Target, a terminase domain from Bacilli: MPKETRNVRKQRLKNDLTAQLKRDGKLQSYWNDLVNDYLTFWEIKEKLKIDIERNGAMVIIKNGSQVFRKRNDAVVEMPKISKRMTDILEVLDIKSTIPDGDDEDDDY
Starting binder, a nanobody: QVQLQESGGGLVQPGGSLRLSCAASGSSISNFLMGWYRQPPGKQREWVATINLFDRAYYADSVKGRFAISRDNAKNTVYLQMNDLKPEDTAVYYCNAVRGSLNSWGQGTQVTVSS

Predicted complex (target, then binder):
Amino acid sequence: MPKETRNVRKQRLKNDLTAQLKRDGKLQSYWNDLVNDYLTFWEIKEKLKIDIERNGAMVIIKNGSQVFRKRNDAVVEMPKISKRMTDILEVLDIKSTIPDGDDEDDDY
Amino acid sequence: QVQLQESGGGLVQPGGSLRLSCAASGSSISNFLMGWYRQPPGKQREWVATINLFDRAYYADSVKGRFAISRDNAKNTVYLQMNDLKPEDTAVYYCNAVRGSLNSWGQGTQVTVSS
Repeated sequence: MPKETRNVRKQRLKNDLTAQLKRDGKLQSYWNDLVNDYLTFWEIKEKLKIDIERNGAMVIIKNGSQVFRKRNDAVVEMPKISKRMTDILEVLDIKSTIPDGDDEDDDY
Repeated sequence: QVQLQESGGGLVQPGGSLRLSCAASGSSISNFLMGWYRQPPGKQREWVATINLFDRAYYADSVKGRFAISRDNAKNTVYLQMNDLKPEDTAVYYCNAVRGSLNSWGQGTQVTVSS
């Protein structure tokens, strides 16, 4: 089963949000700018997920001869990005669930 | 719920300036889409300006370069600075707050521009 690319998922998300705005009569440019902002945050969130997958939730910091662990900065930023995305959806009055594109249609 | 109260309207000569305020109560406006609308005498209400939750501002063509919308979240207040006022700007000005299904309006403040 082919998996959707991030670009395909982003375009589907844009289409879904734009269609909802049209149904709601939200046609002025400032509504579309919020959709574009949401998609930007969505893409940042995807990149943060990749960082965590590659580097883990904890990273090793070396400072001269000292070695210690701290949380990955991506883990710290993720909830902030998610909150801004939720704030935008609330302003847009988006009521339907929007797929994030991780559903693999595996019959097994 | 958010409740909105406009102030700062009045009589001004052409070319003058006014600053409108919209004080909000009941909820923080920080996550609202805030705007100004106006209703000229005998006409339908029309959009003037909008400021989104990231402080990006949008203007009707008729007021671009003359009006500036701003927000002060600490004071829970939205402003409309109106410069180079023209007789066509005469209207009742309304503040608007939108978040989801919430769509709240103030009672309006009269702005009259006459020579």

Terminases are best known as the enzymes that drive DNA packaging in many phages. The patch of this one that concerns us is built from two helical stretches. The first supplies Y30, W31, D33, L34, D37 and F41; the second supplies R84, D87, I88, E90 and V91, with D93 in the loop just beyond. It is a mixed surface, with greasy and aromatic side chains set among many acids.

The nanobody meets it with all three CDRs and a little framework. L33 in CDR1 packs against Y30 and W31, and framework W47 also rests on Y30. CDR2 brings T50, N52, L53, F54, R56 and Y58, with R56 forming salt bridges to D33 and D37. In CDR3, R99 pairs with E90, and G100 bonds to E90 backbone to backbone. Binder residues are numbered straight along the chain, not by an antibody scheme.

Every structure and every outcome here is a model's prediction; nothing has been measured in a lab. Each trial is compared with the incumbent, the best design so far.

## Trial 1: F54V

What happens if F54, in the binder's CDR2, becomes valine? The variant ranks worse than the incumbent, so F54 stays. The phenylalanine lies against D37, F41, R84 and I88 of the target, touching both helical stretches. With valine, the model no longer settles on a placement it trusts, so there are no new contacts to read. A likely reason is size: valine is much smaller and has no aromatic ring to cover the same residues.

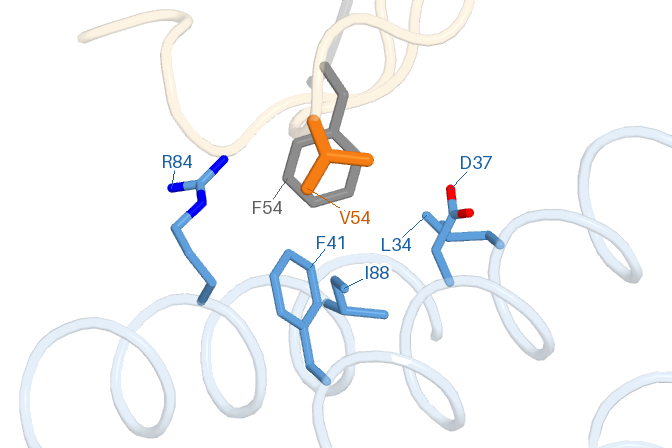
F54V, with the old side chain in gray, the new one in orange and target residues L34, D37, F41, R84 and I88 in blue. In every panel, a dashed line is a polar contact in that particular model; the text follows the consensus of the predictions, so the two can differ.

## Trial 2: L53Y + Y58P

Can CDR2 take two changes at once, tyrosine at 53 and proline at 58? By the model, this pair is far less likely to bind, and the incumbent is kept. L53 packs on the target's D87 and V91, while Y58 packs on Y30 and D33 and hydrogen-bonds to D33. Neither new residue gets a reliable position. Proline removes an aromatic side chain and tyrosine adds bulk, but the two were tested together, so the blame can't be divided.

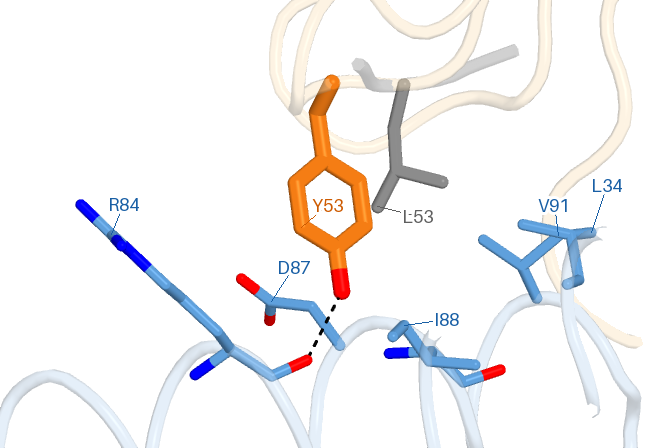
L53Y, from the paired trial, beside target residues L34, R84, D87, I88 and V91.

## Trial 3: Y58F

What if Y58 loses only its hydroxyl group and becomes phenylalanine? The variant comes out ahead in the prediction and becomes the new incumbent. The hydrogen bond to the target's D33 is gone, yet the ring still packs on Y30 and D33, and the binder's R56 now packs on D33 as well. It seems that the aromatic ring matters more here than the polar group, perhaps because burying a hydroxyl has a cost of its own.

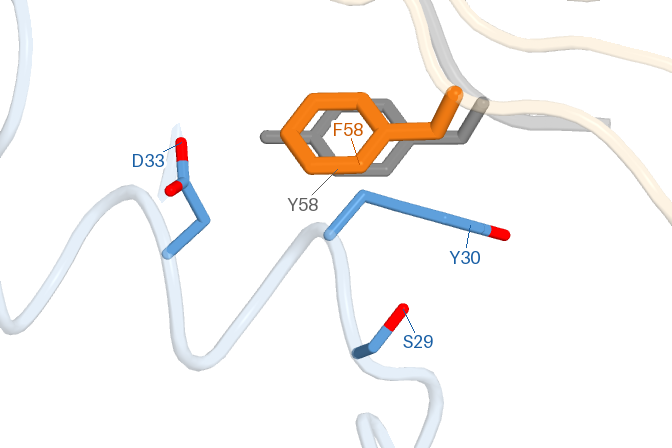
Y58F against target residues S29, Y30 and D33.

## Trial 4: F54I

Does isoleucine, bulkier than valine, serve at position 54? Computed binding goes down sharply, and the incumbent keeps its phenylalanine. In the current design F54 reaches L34, D37, F41, R84 and I88 on the target. The isoleucine variant has no dependable pose, so its contacts are unknown. Isoleucine is greasy but not aromatic, and the likeliest reading is that grease alone doesn't replace the ring.

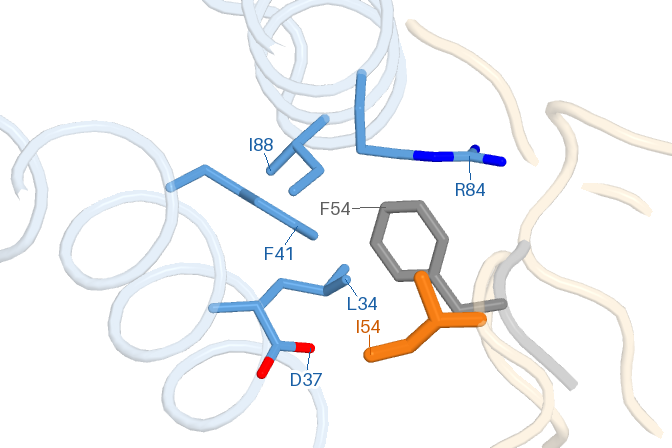
F54I at the site formed by target residues L34, D37, F41, R84 and I88.

## Trial 5: L53M

Is methionine a fair substitute for L53, next door in CDR2? It makes hardly any difference: the variant ranks level with the incumbent, which is retained. Leucine packs on the target's D87 and V91. Methionine keeps V91, gives up D87 and picks up L34 and I88, while the neighboring F54 loses its packing on R84. Both side chains are greasy and similar in size, which probably explains the near tie.

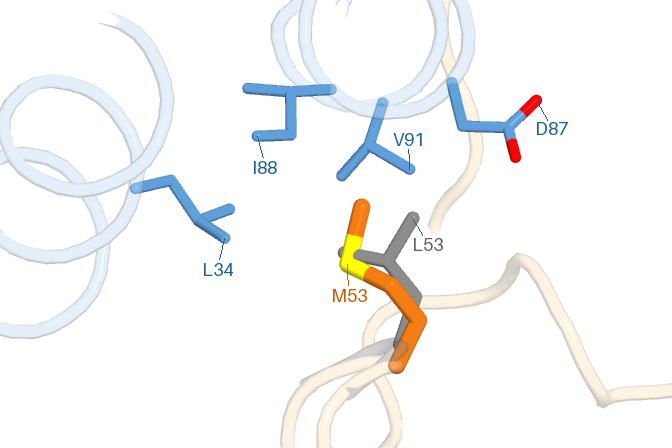
L53M among target residues L34, D87, I88 and V91.

## Trial 6: F58V

Now that position 58 holds phenylalanine, would a smaller valine do as well? Predicted affinity is lower, and F58 remains. Valine still packs on the target's Y30 and D33, and the binder's N52 even gains a hydrogen bond to D37. The list of contacts therefore doesn't show the loss directly. The best guess is that valine, smaller and without a ring, covers those same two residues less fully.

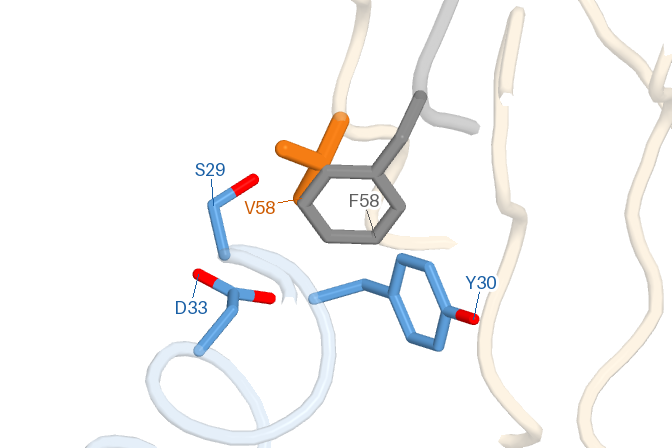
F58V facing target residues S29, Y30 and D33.

## Trial 7: S101F

What does a large aromatic residue do at position 101, in CDR3? The variant falls behind in the prediction, and S101 is kept. Serine only grazes D93, in the target's loop, and phenylalanine does no better. Elsewhere, the binder's F54 loses its packing on L34. Phenylalanine has no charge or polar group to offer an acid, so the extra bulk probably buys little here.

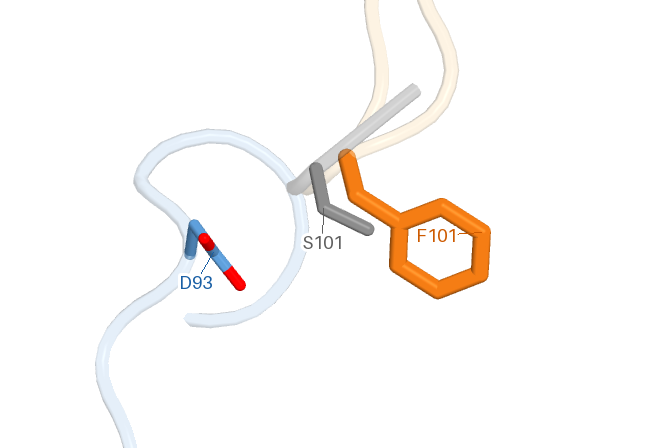
S101F near target residue D93.

## Trial 8: L33V + S101K

How does a double change fare, with L33 in CDR1 trimmed to valine and S101 in CDR3 turned into lysine? The pair ranks better and is carried forward as the new incumbent. Valine keeps the packing on the target's W31 but loses Y30. Lysine packs on D93 and forms a salt bridge with it, where serine made only slight contact. L53 also gains packing on L34. The opposite charges of lysine and D93 offer a natural explanation, but the trial doesn't separate the two mutations, so neither can claim the gain.

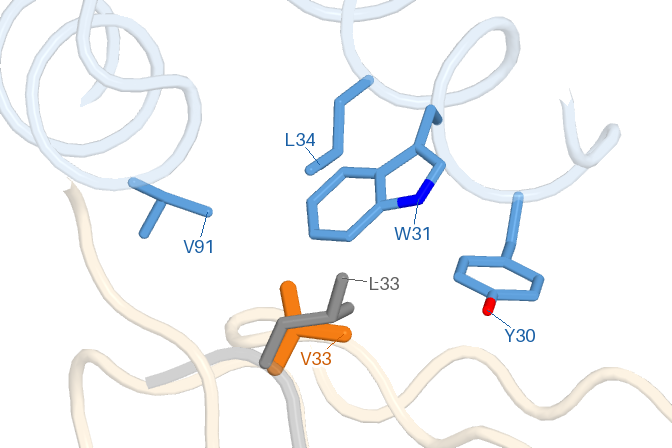
L33V, from the paired trial, beside target residues Y30, W31, L34 and V91.

## Trial 9: T50E

Can T50, in CDR2, carry a negative charge? By the model, the glutamate variant is far less likely to bind, and threonine stays. T50 packs on the target's Y30, a modest contact made by a small, uncharged side chain. With glutamate the predicted placement can't be relied on, so no replacement contact can be named. This patch of the target is already rich in acids, among them D33 and D37, and another negative charge is probably unwelcome.

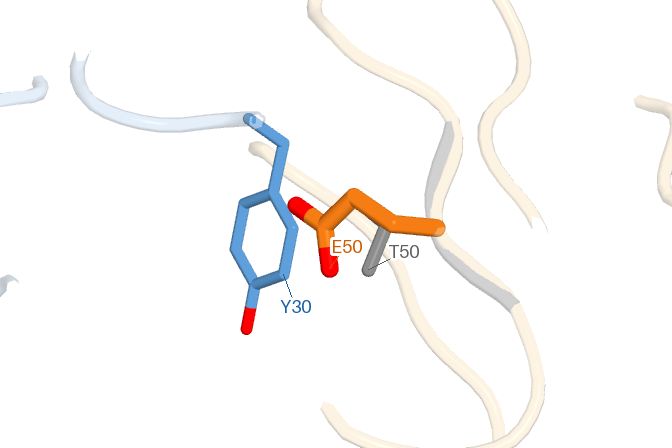
T50E laid onto the earlier design's pose, with target residue Y30.

## Trial 10: N52L

Would a greasy leucine improve on N52, also in CDR2? Far from it: the variant drops well behind the incumbent in the prediction and is set aside. Asparagine packs on the target's L34, whereas leucine packs on Y30 and D33 instead. L53 gains I88, but F54 loses L34, and framework Y37 loses its hydrogen bond to Y30. Swapping a polar side chain for a greasy one seems to disturb the neighbors more than its own new packing repays.

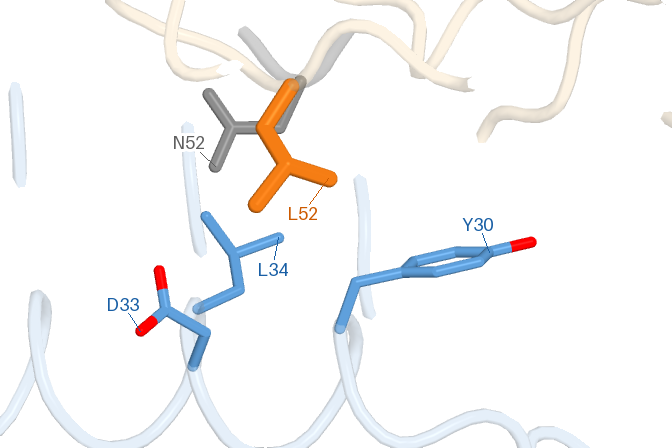
N52L in its new pose with the old binder laid over it, and target residues Y30, D33 and L34.

## Trial 11: V33I

Does one more carbon at position 33, valine to isoleucine, help CDR1? The model ranks it worse, and V33 holds its place. On paper isoleucine does more, packing on the target's W31, L34 and V91 where valine has only W31. In exchange, V98 in CDR3 loses its own packing on W31. The added bulk may crowd that neighbor, though the contacts alone would not have foretold the result.

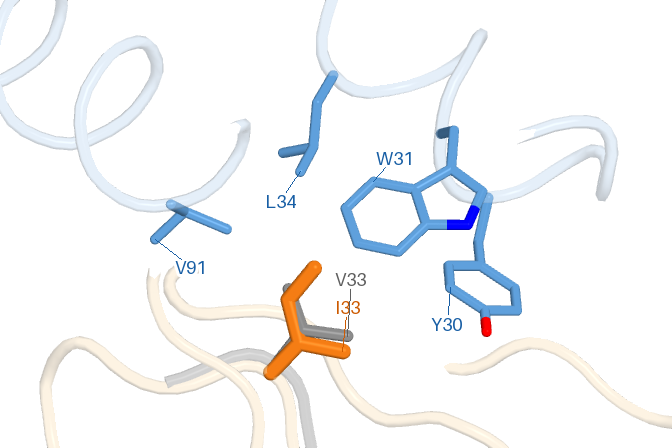
V33I with target residues Y30, W31, L34 and V91.

## Trial 12: F54I

Position 33 and CDR3 have changed since isoleucine was first placed at 54; does it fare differently now? It doesn't. Computed binding again goes down by a wide margin, and F54 survives. In this incumbent the phenylalanine packs on the target's L34, F41 and I88. Once more the isoleucine variant lacks a trustworthy pose. The same result in a second background strengthens the inference that an aromatic ring is needed here.

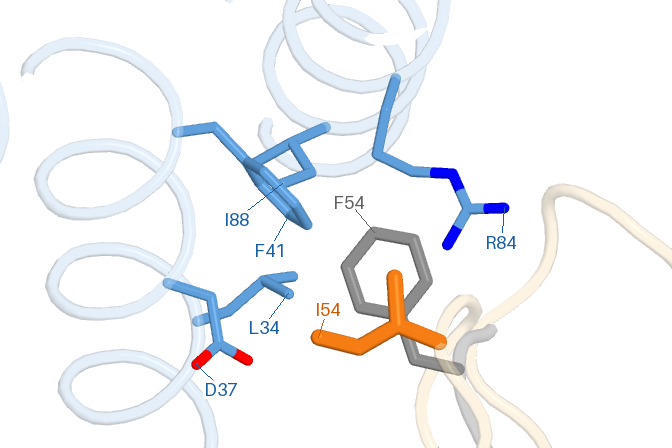
F54I, in the updated design, with target residues L34, D37, F41, R84 and I88.

## Trial 13: G100T

What if G100, in CDR3, gains a side chain and becomes threonine? The variant ranks far worse, and glycine remains. The backbone of G100 hydrogen-bonds with the backbones of the target's E90 and V91. Threonine holds the bond to E90 but not the one to V91. It adds a hydrogen bond to D93, and V33 gains packing on V91, yet neither makes up the difference. Glycine has no side chain to accommodate, which probably suits this close backbone contact.

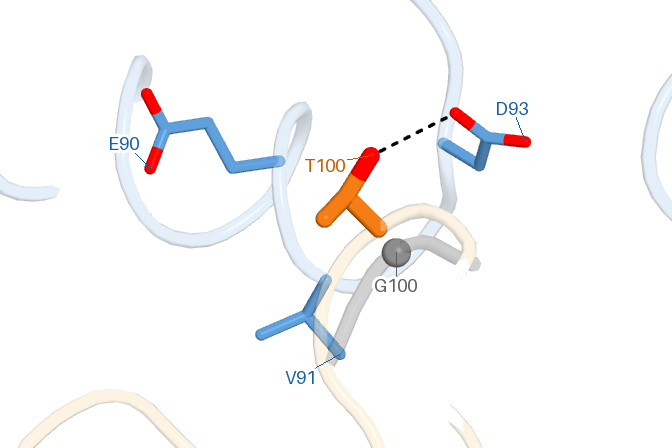
G100T beside target residues E90, V91 and D93.

## Trial 14: R99H

Can R99, the CDR3 residue that pairs with E90, be exchanged for histidine? Yes, by the model: the variant is more likely to bind and takes over as the incumbent. Arginine forms a salt bridge with the target's E90 and packs on V91. Histidine gives up the salt bridge but packs on both residues. Losing a charge pair would normally look like a cost, and the contacts don't explain why the prediction improves.

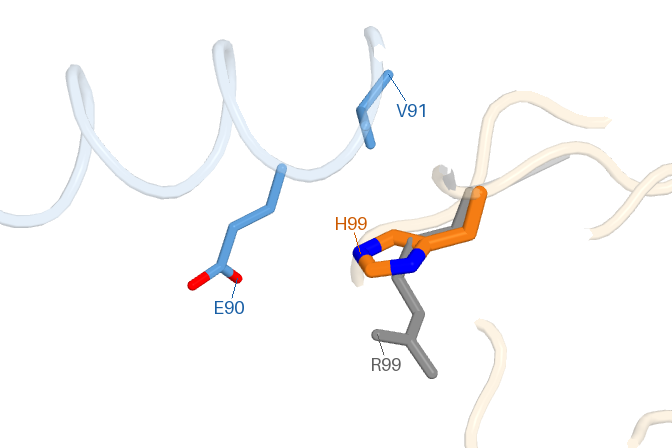
R99H against target residues E90 and V91.

## Trial 15: F54V

With histidine now at 99, is valine at position 54 any easier to accept? No; predicted affinity is far lower, and phenylalanine stays. This time the pose can be read. F54 packs on the target's L34, D37, F41, R84 and I88, while valine keeps only R84. V33 also loses Y30, and H99 loses V91. A side chain this small apparently leaves most of the site uncovered.

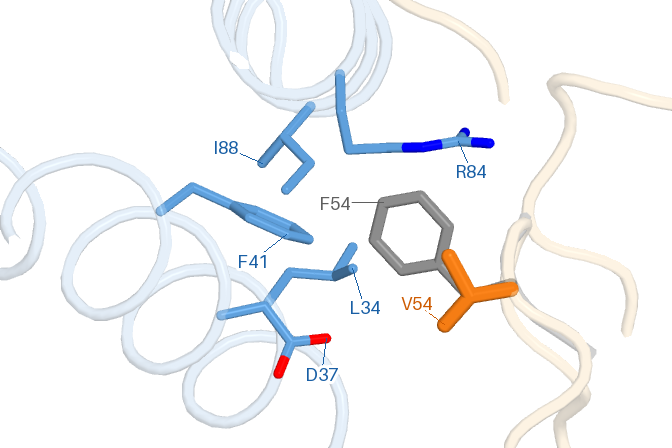
F54V, in the updated design, with target residues L34, D37, F41, R84 and I88.

## Trial 16: F54Y + G100H

What if 54 keeps an aromatic ring but gains a hydroxyl, as tyrosine, while G100 becomes histidine? The pair lands far behind the incumbent in the prediction and is not adopted. Tyrosine's side chain hydrogen-bonds to the backbone of the target's R84 and packs on I88, but its packing on L34, D37, F41 and R84 is lost. H100 retains both backbone bonds, to E90 and V91, and adds one to D93. V33 loses Y30. The shrunken packing at 54 is a plausible culprit, but with two mutations at once the cause stays open.

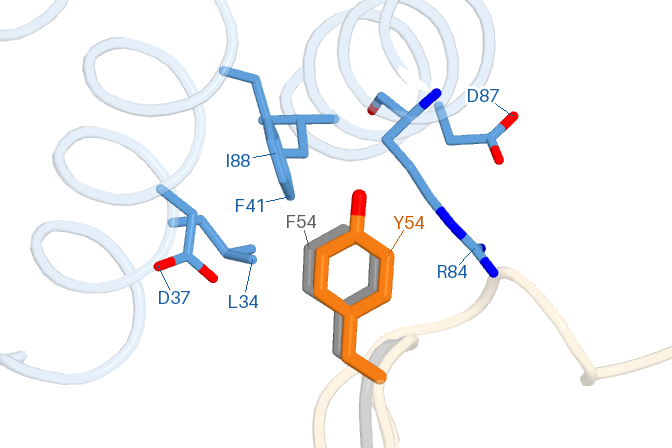
F54Y, from the paired trial, with target residues L34, D37, F41, R84, D87 and I88.

## The final design

Final binder: QVQLQESGGGLVQPGGSLRLSCAASGSSISNFVMGWYRQPPGKQREWVATINLFDRAFYADSVKGRFAISRDNAKNTVYLQMNDLKPEDTAVYYCNAVHGKLNSWGQGTQVTVSS

The best design is the one that emerged from trial 14. It differs from the start by L33V, Y58F, R99H and S101K, and the model ranks it far better than the starting nanobody, with a confident predicted interface. Whether it binds in reality is unknown.

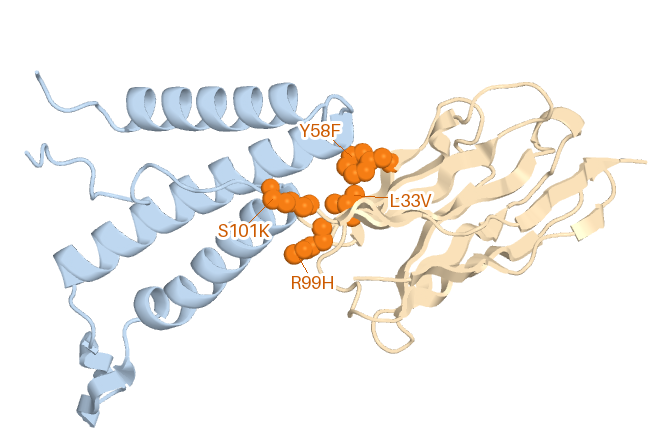
The whole final complex, with the target in pale blue, the binder in pale orange and the side chains that differ from the start as orange spheres.

## What this target wants from a binder

The predictions favor a CDR2 that does most of the gripping, and F54 is its center. That position wants phenylalanine, to cover L34, D37, F41, R84 and I88. Valine and isoleucine each fail there twice, and tyrosine fails too, though only in company with G100H.

Position 58 also favors an aromatic ring against Y30 and D33, with phenylalanine ahead of both tyrosine and valine. Position 53 wants a flexible, greasy side chain, and leucine and methionine are nearly interchangeable. Tyrosine there was tried only alongside a proline at 58, so its own effect is unknown. T50 and N52 are best left small or polar: glutamate at 50 and leucine at 52 both cost heavily. R56, never varied, keeps its salt bridges to D33 and D37 throughout the final design.

In CDR1, position 33 prefers valine to isoleucine. Whether valine beats the original leucine is less certain, because it arrived together with S101K. The same doubt covers lysine at 101, although its charge suits D93 and phenylalanine at that position does worse.

In CDR3, the predictions favor glycine at 100, where threonine is costly and histidine was tested only with F54Y. They also prefer histidine to arginine at 99, for reasons the contacts leave unclear.

The things to avoid, then, are shrinking the aromatic residues at 54 and 58, adding negative charge at 50, placing grease at 52, and judging a mutation by its number of new contacts. N52L, V33I and G100T all gain some, and all rank worse.